# Mutating a minibinder against a cyanobacterial CAP domain-containing protein

The target is a CAP domain-containing protein from Cyanobacteriota.

Target sequence: MSRSTTRSPLSLGGSTKRSLDFQPVRSSGASEFGGLSAERYALPQTFPRSIKRAASTALATLERSVFQKINQYRQQQGLSSMRLNSTITQQARQHSQSMADLRALSHDGFSSRVLTIRNSIPLRASAENVAFNQGFSNPTAQIVNGWLKSPGHFQNIMGDYNLTGVGVTQNNQGEFYFTQVFIKR

Starting binder sequence: MAYYDVTLNGKRYRLAEPKILPSKEVIVLRARKNSVSLYFDAKGRLFGIIAKKQFDEWIKKGILIEIPER

Folding the sequences together gives this model.
């Protein structure tokens, strides 16, 4: 079967200067806003606690792992580190939860997530990576390494962004869903 | 590559049971000894990784049905 080894239609279509499925959002009047602490962020205190929240410490560890691995790679490549932002993290978590509940990967609602973030964070550009995996002892390493080898996702990781947030949810089928949102403020 | 099954690269599958996977079309990006990296859309925007054993099981059970390359 030689056709699959010579497939040119997937000439890494996501490796162009445009992010996968989503365009950087330019907003007029973007400004620097560096008031956020980069320490261990908890979820916003206004959300109800649930059985999913009872597992949220383990999920937050995975979220931090993804964030740290991405920043480490960026630093190794000579790019500045991004800072975690709680509003972006909340949006990423909500989307991962939605994907996990529906068992469906998507970028659905990305414009709404950006609009919500824009209400509190002036922004000039945005992008999003999503993924899922199942059955691995180190699920965050598998996803980050996979994104780095996927042209469109790699382009987002290497992009000119300075804020980010990561959301991770696991459903009762054992599937992990990941969302990382990138923002240039 | 010593760890890669390149014969699977770019193969496309139709999903027979959508509620098990998030998309109707699945494309193999890379197959390794213990894992398969997949796109769940033709443009490579929806990315996932499953165990090779799970991928093989989905093929065996008819959950993934190969779409011939054109």
């Amino acid at each position: 079967m030689s056709r699959s080894t010579t497939r040119s239609p997937l000439s890494l279509g996501g490796s162009t200067k445009r992010s996968l499925d989503f365009q950087p959002v330019r907003s007029s009047g973007a400004s620097e806003f560096g008031g956020l602490s980069a320490e261990r962020y908890a979820l916003p205190q206004t959300f109800p606690r649930s059985i999913k929240r009872a597992a949220s410490t383990a999920l937050a560890t995975l979220e931090r792992s993804v964030f740290q691995k991405i920043n480490q790679y960026r630093q190794q490549q000579g790019l500045s580190s991004m800072r975690l932002n709680s509003t972006i993290t909340q949006q990423a978590r909500q989307h991962s939860q939605s994907m996990a509940d529906l068992r469906a990967l998507s970028h659905d609602g990305f414009s709404s997530r950006v609009l919500t973030i824009r209400n509190s964070i002036p922004l000039r550009a945005s992008a999003e990576n999503v993924a899922f995996n199942q059955g691995f002892s180190n699920p965050t390493a598998q996803i980050v390494n996979g994104w780095l080898k996927s042209p469109g996702h790699f382009q987002n990781i290497m992009g000119d962004y300075n804020l980010t947030g990561v959301g991770v949810t696991q459903n009762n089928q054992g599937e992990f869903y990941f969302t990382q949102v990138f923002i240039k403020r | 590559m010593a760890y890669y099954d390149v014969t699977l690269n770019g193969k496309r599958y139709r999903l027979a049971e959508p509620k098990i996977l998030p998309s109707k079309e699945v494309i193999v990006l890379r197959a390794r000894k213990n894992s398969v990296s997949l796109y769940f859309d033709a443009k490579g925007r929806l990315f996932g990784i499953i165990a090779k054993k799970q991928f093989d099981e989905w093929i065996k059970k008819g959950i993934l049905i190969e779409i011939p390359e054109r």

All structures and outcomes here come from computation, so each verdict is a prediction rather than a measured affinity.

## The binder's strands and outlying loops

The first candidate carries Gly44→His, and predicted binding is essentially unchanged. In the parent, the best design so far, this loop glycine only grazes target Ser150 and His153. Histidine keeps a marginal contact with His153 in a shifted pose. The added ring apparently finds no useful partner, and the mutation is not kept.

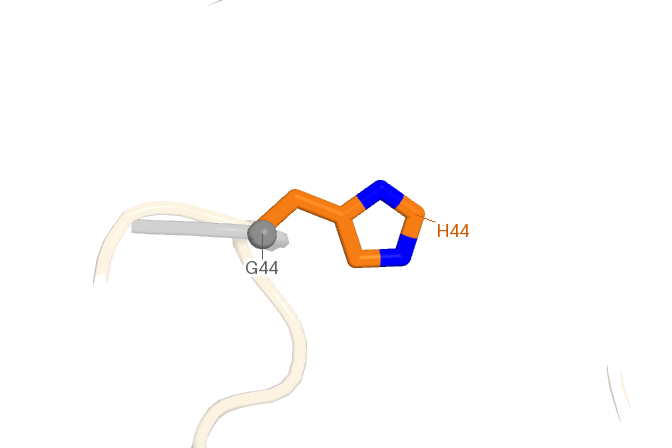
Gly44→His, with the old binder overlaid on the new pose and no target residue near enough to draw; close-ups show old side chains in gray, new ones in orange and target residues in blue. In every panel, a dashed line is a polar contact in that particular model; only those that persist from model to model count as bonds in the text.

Ile50→Phe has a strongly negative predicted effect. Ile50, in the binder's fourth strand, rests against target Phe132, whereas the phenylalanine candidate cannot be placed on the target with confidence. Both side chains are hydrophobic, so the problem may be shape: a long, rigid ring might not fit where a compact branched group does. Ile50 stays.

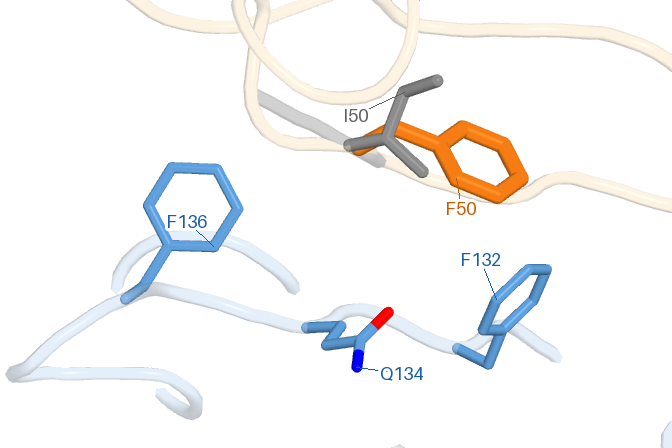
Ile50→Phe, shown with target Phe132, Gln134 and Phe136.

The next candidate combines Tyr39→Leu with Gly48→Arg and ranks far worse. Tyr39, in the third strand, lies against target Ser150 and hydrogen-bonds to it, while Gly48, in the fourth, just brushes target Phe132. No reliable pose emerges for the double mutant. Leucine lacks the tyrosine hydroxyl, and arginine brings bulk and charge to a site that had no side chain. Either could be responsible, and neither is retained.

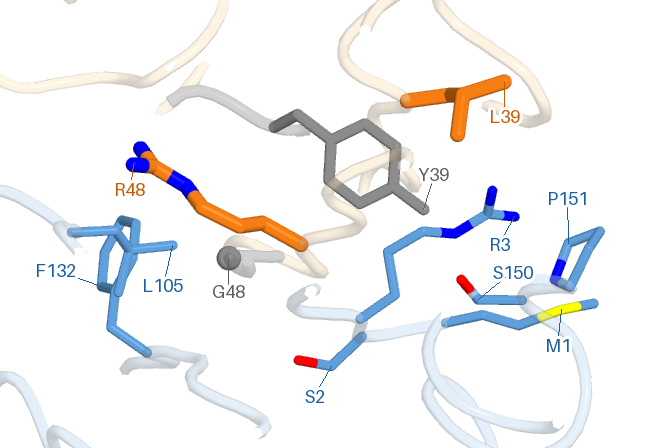
Tyr39→Leu and Gly48→Arg, with target residues including Leu105, Phe132, Ser150 and Pro151.

With Glu69→Leu, the candidate ranks about level with the parent. Neither residue makes a persistent target contact from this loop near the binder's C terminus, which probably explains why losing a charge matters so little. The starting design remains the parent.

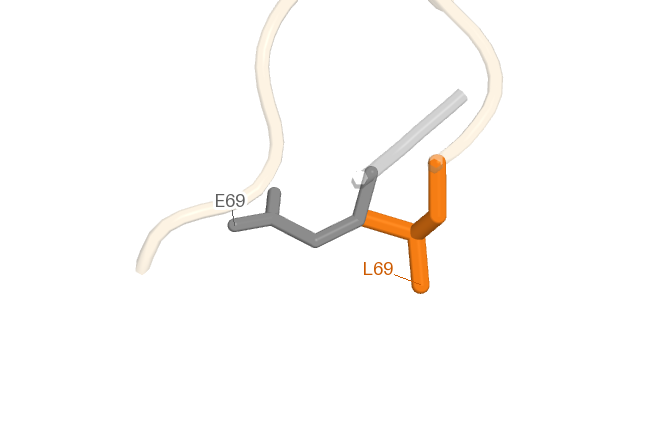
Glu69→Leu, with the old binder overlaid on the new pose and no target residue close enough to show.

## Around the paired strands

Predicted affinity is higher with Phe47→Leu. Phe47, in the binder's fourth strand, forms a backbone hydrogen bond with the target strand at Phe132. Its side chain meets target Ala131 and, on a helix, Gly146 and Trp147. Leucine preserves all of these interactions. Elsewhere, binder Pro22 gains contacts with target Arg103, Phe132 and Tyr177, while binder Ile49 loses target Gln142 and binder Ile50 loses target Phe132. The smaller, more flexible leucine may fill the same hydrophobic site while letting the Pro22 loop settle against the target. This candidate becomes the parent.

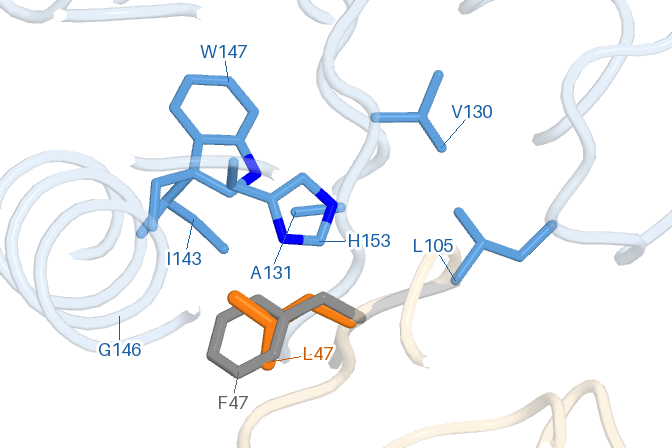
Phe47→Leu, with target residues including Ala131, Ile143, Gly146, Trp147 and His153.

Lys24→Asp leaves predicted binding about where it was. This binder loop position has no stable target contact with either charge. The pose nevertheless moves. Binder Pro22 exchanges target Phe132 and Tyr177 for Ala104, binder Ile50 regains Phe132, and binder Lys19 loses a backbone hydrogen bond to target Arg103. The gains and losses may roughly cancel, and the parent keeps Lys24.

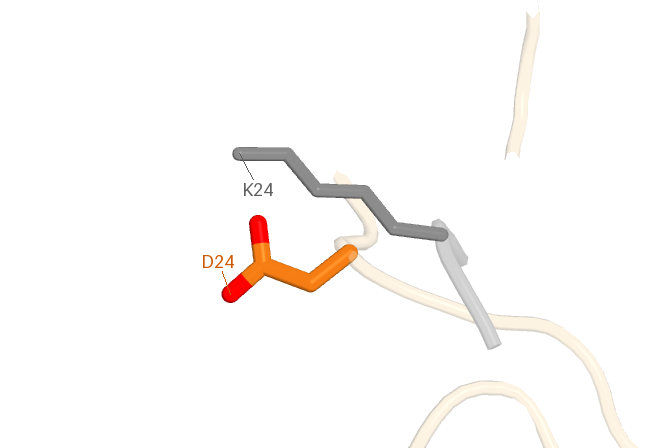
Lys24→Asp, with no target residue within drawing distance.

A candidate with Ile49→Phe is predicted to bind much worse. Ile49 also pairs its backbone with target Phe132, and its side chain lies against target Phe136 and Ile143. Phenylalanine retains these contacts and reaches target Asn133, Gln142 and Gly146 as well. However, the pose shifts, binder Leu47 loses target Ala131, and binder Pro22 picks up target Ala104 and Leu105. The ring probably makes room for itself by displacing the binder, so touching more of the target need not mean fitting it better. The mutation is dropped.

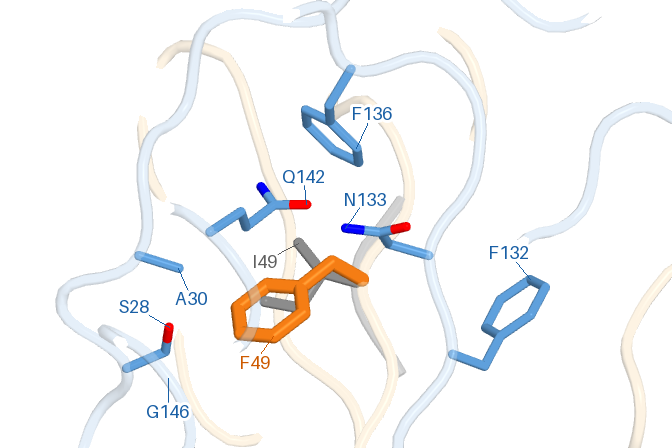
Ile49→Phe, with the old binder overlaid on the new pose and target residues including Phe132, Asn133, Phe136, Gln142 and Gly146.

For Leu47→Val, predicted affinity is far lower. Valine keeps the backbone bond to target Phe132 and the contact with Ala131, but it touches His153 instead of Gly146 and Trp147. In the altered pose, binder Pro22 also loses target Arg103 and Tyr177. Phenylalanine and leucine both reach the helix at Trp147, which suggests that valine is too short. Leu47 is retained.

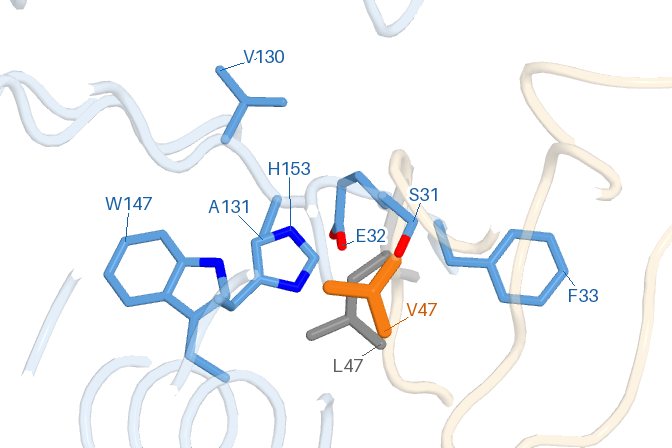
Leu47→Val, with the old binder overlaid on the new pose and target residues including Val130, Ala131, Trp147 and His153.

Arg45→Val reduces predicted binding. Arg45, in the loop before the fourth strand, makes backbone hydrogen bonds to target His107 and His153. Valine keeps the bond to His153 but only rests against His107. As the pose changes, binder Ile50 gains target Phe132 and binder Leu21 loses it, while binder Lys19 and Pro22 both lose their links to target Arg103. Branching close to the main chain may disturb the loop geometry that these backbone bonds require. Arg45 stays.

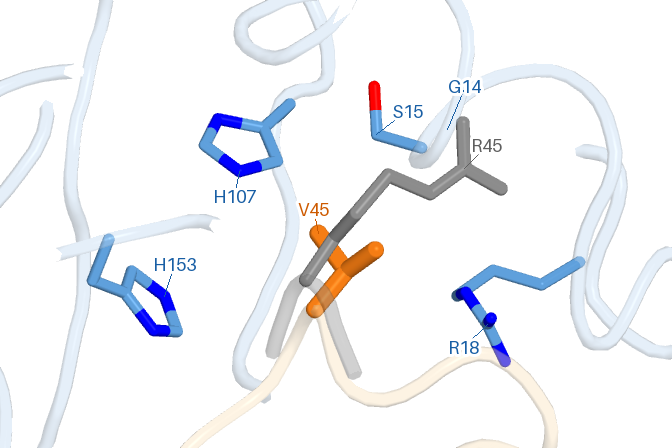
Arg45→Val, with the old binder overlaid on the new pose and target residues including His107 and His153.

## The Pro22 loop and the end of the fourth strand

Lys19→Gly and Ala51→Pro are introduced together, and the predicted effect is positive. In the binder's loop, Gly19 preserves the backbone hydrogen bond to target Arg103, so that bond does not need the lysine side chain. In the fourth strand, Ala51 only skims target Gln134 and Phe136, whereas Pro51 sits against Gly135 and Phe136. Binder Leu47 loses target Ala131. The proline ring may supply a snug nonpolar surface, and glycine may relax its loop, but their contributions cannot be separated. Both mutations pass into the new parent.

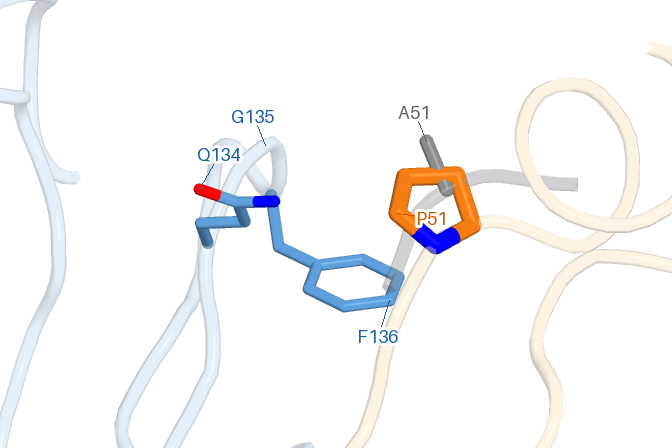
Ala51→Pro, shown with target Gln134, Gly135 and Phe136.

On this parent, Lys24→Asp ranks far worse. Position 24 again has no lasting target contact before or after mutation. The pose shifts, and binder Leu21 and Pro22 lose target Phe132 and Tyr177, respectively, with no new contacts in return. The same mutation was neutral earlier, so its effect seems to depend on the surrounding sequence, although the contacts do not establish why. Lys24 is kept.

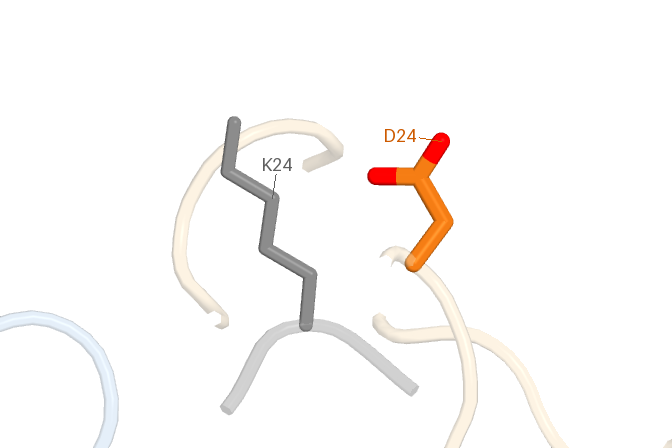
Lys24→Asp, with the old binder overlaid on the new pose and no target residue near enough to appear.

Predicted binding is sharply reduced by Ser23→Gly. Ser23 makes no consistent target contact, yet the glycine candidate has no dependable binding pose. No lost contact at this position accounts for that. One possibility is that added flexibility unsettles the loop that presents binder Leu21 and Pro22. The parent is unchanged.

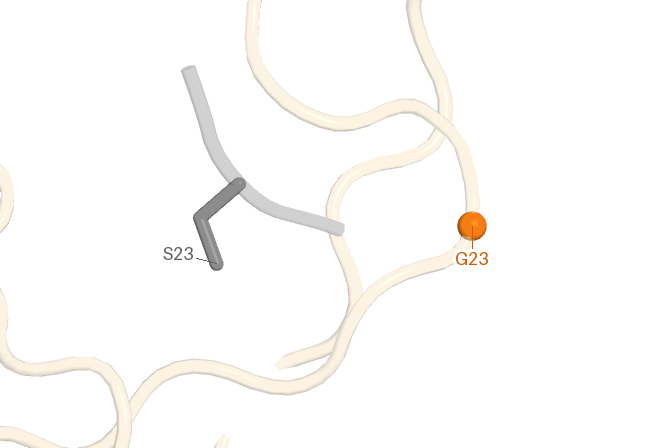
Ser23→Gly, with the variant overlaid on the parent's pose and no target residue close enough to draw.

## Facing Gln134 and Phe136

Trp58→Tyr is predicted to bind about as well as the parent. Trp58, in the binder's helix, makes only a glancing contact with target Gln134. The smaller tyrosine has no regular target contact, and the pose moves. The lost contact apparently contributes little, and the mutation is not adopted.

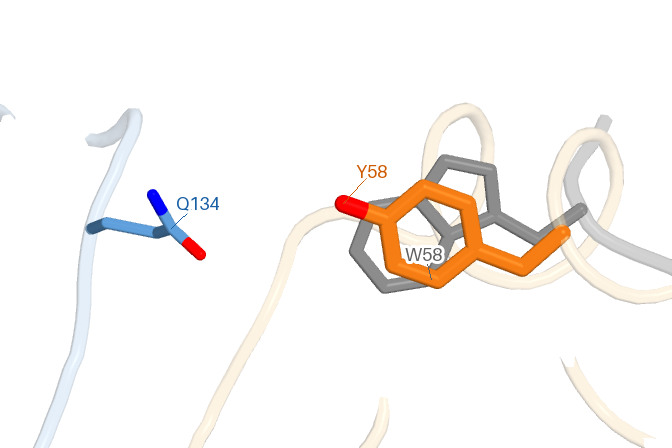
Trp58→Tyr, shown with target Gln134.

The predicted effect of Gln54→Arg is strongly negative. Gln54, in the same helix, scarcely reaches target Gln134, while the longer arginine hydrogen-bonds to it. The pose shifts, restoring the contacts of binder Leu47 with target Ala131 and binder Ile50 with target Phe132. Meanwhile, binder Gly19 loses its bond to target Arg103, and binder Leu21 and Pro22 both leave Phe132. The new hydrogen bond appears to be poor compensation for loosening that loop. Gln54 remains.

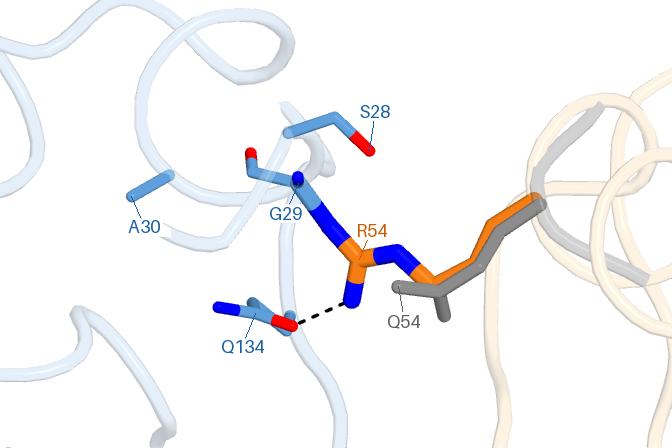
Gln54→Arg, with the old binder overlaid on the new pose and target residues including Gln134.

With Ile49→Val, predicted affinity is about the same. Valine keeps the backbone bond to target Phe132 and the contact with Phe136, but in a shifted pose it no longer reaches Gln142 or Ile143, both of which Ile49 touches in this parent. Together with the phenylalanine candidate, this suggests that the site tolerates a smaller branched residue more readily than a large ring. The parent keeps Ile49.

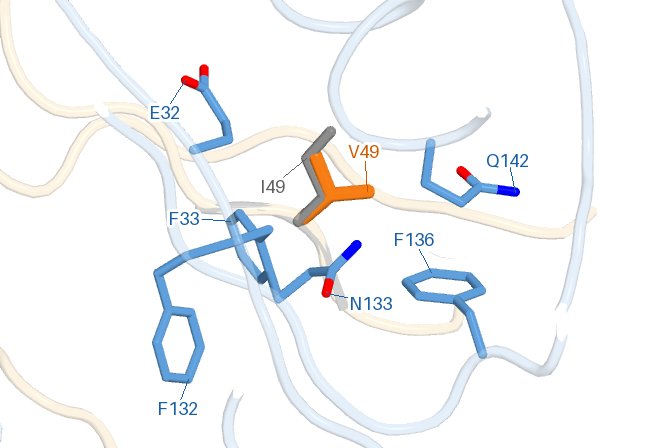
Ile49→Val, with the old binder overlaid on the new pose and target residues including Phe132, Asn133, Phe136 and Gln142.

## What the target wants from a binder

The best design carries Lys19→Gly, Phe47→Leu and Ala51→Pro. It ranks far better than the starting design, and its interface is predicted with confidence.

Final binder sequence: MAYYDVTLNGKRYRLAEPGILPSKEVIVLRARKNSVSLYFDAKGRLLGIIPKKQFDEWIKKGILIEIPER

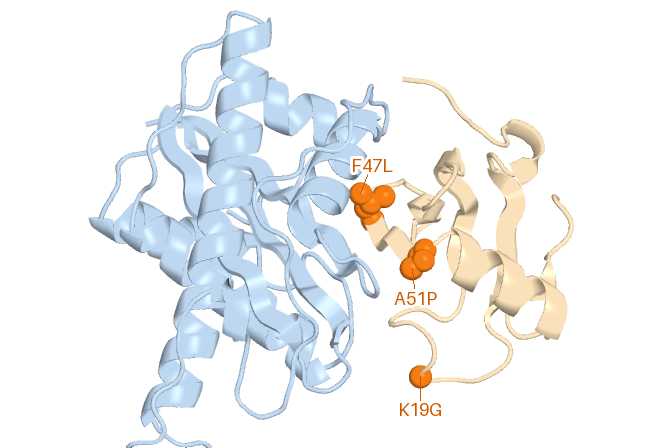
The final complex, with the target in pale blue, the binder in pale orange and side chains that differ from the start as orange spheres.

The predictions favor a binder strand that pairs with target Phe132 through the backbones of positions 47 and 49. Position 47 needs a hydrophobic side chain that reaches target Gly146 and Trp147, with leucine preferred to phenylalanine and strongly preferred to valine. Position 49 suits isoleucine or valine against target Phe136. Binder Pro51 adds contact with target Gly135 and Phe136, though its predicted benefit is known only in combination with Gly19.

Around this strand, the favored design keeps binder Arg45 bonded through its backbone to target His107 and His153, and binder Tyr39 hydrogen-bonded to target Ser150. Binder Phe40 and Leu46 cover target Leu105, although neither was varied. The binder loop of Gly19, Leu21 and Pro22 engages target Arg103, Phe132 and Tyr177.

The predictions disfavor phenylalanine at binder positions 49 and 50, valine at 45, arginine at 54, and Leu39 combined with Arg48. They also argue against glycine at 23 and, alongside Gly19 and Pro51, aspartate at 24, even though neither position holds the target directly. Overall, they favor side chains that fit the existing pose over those that add contacts by moving it.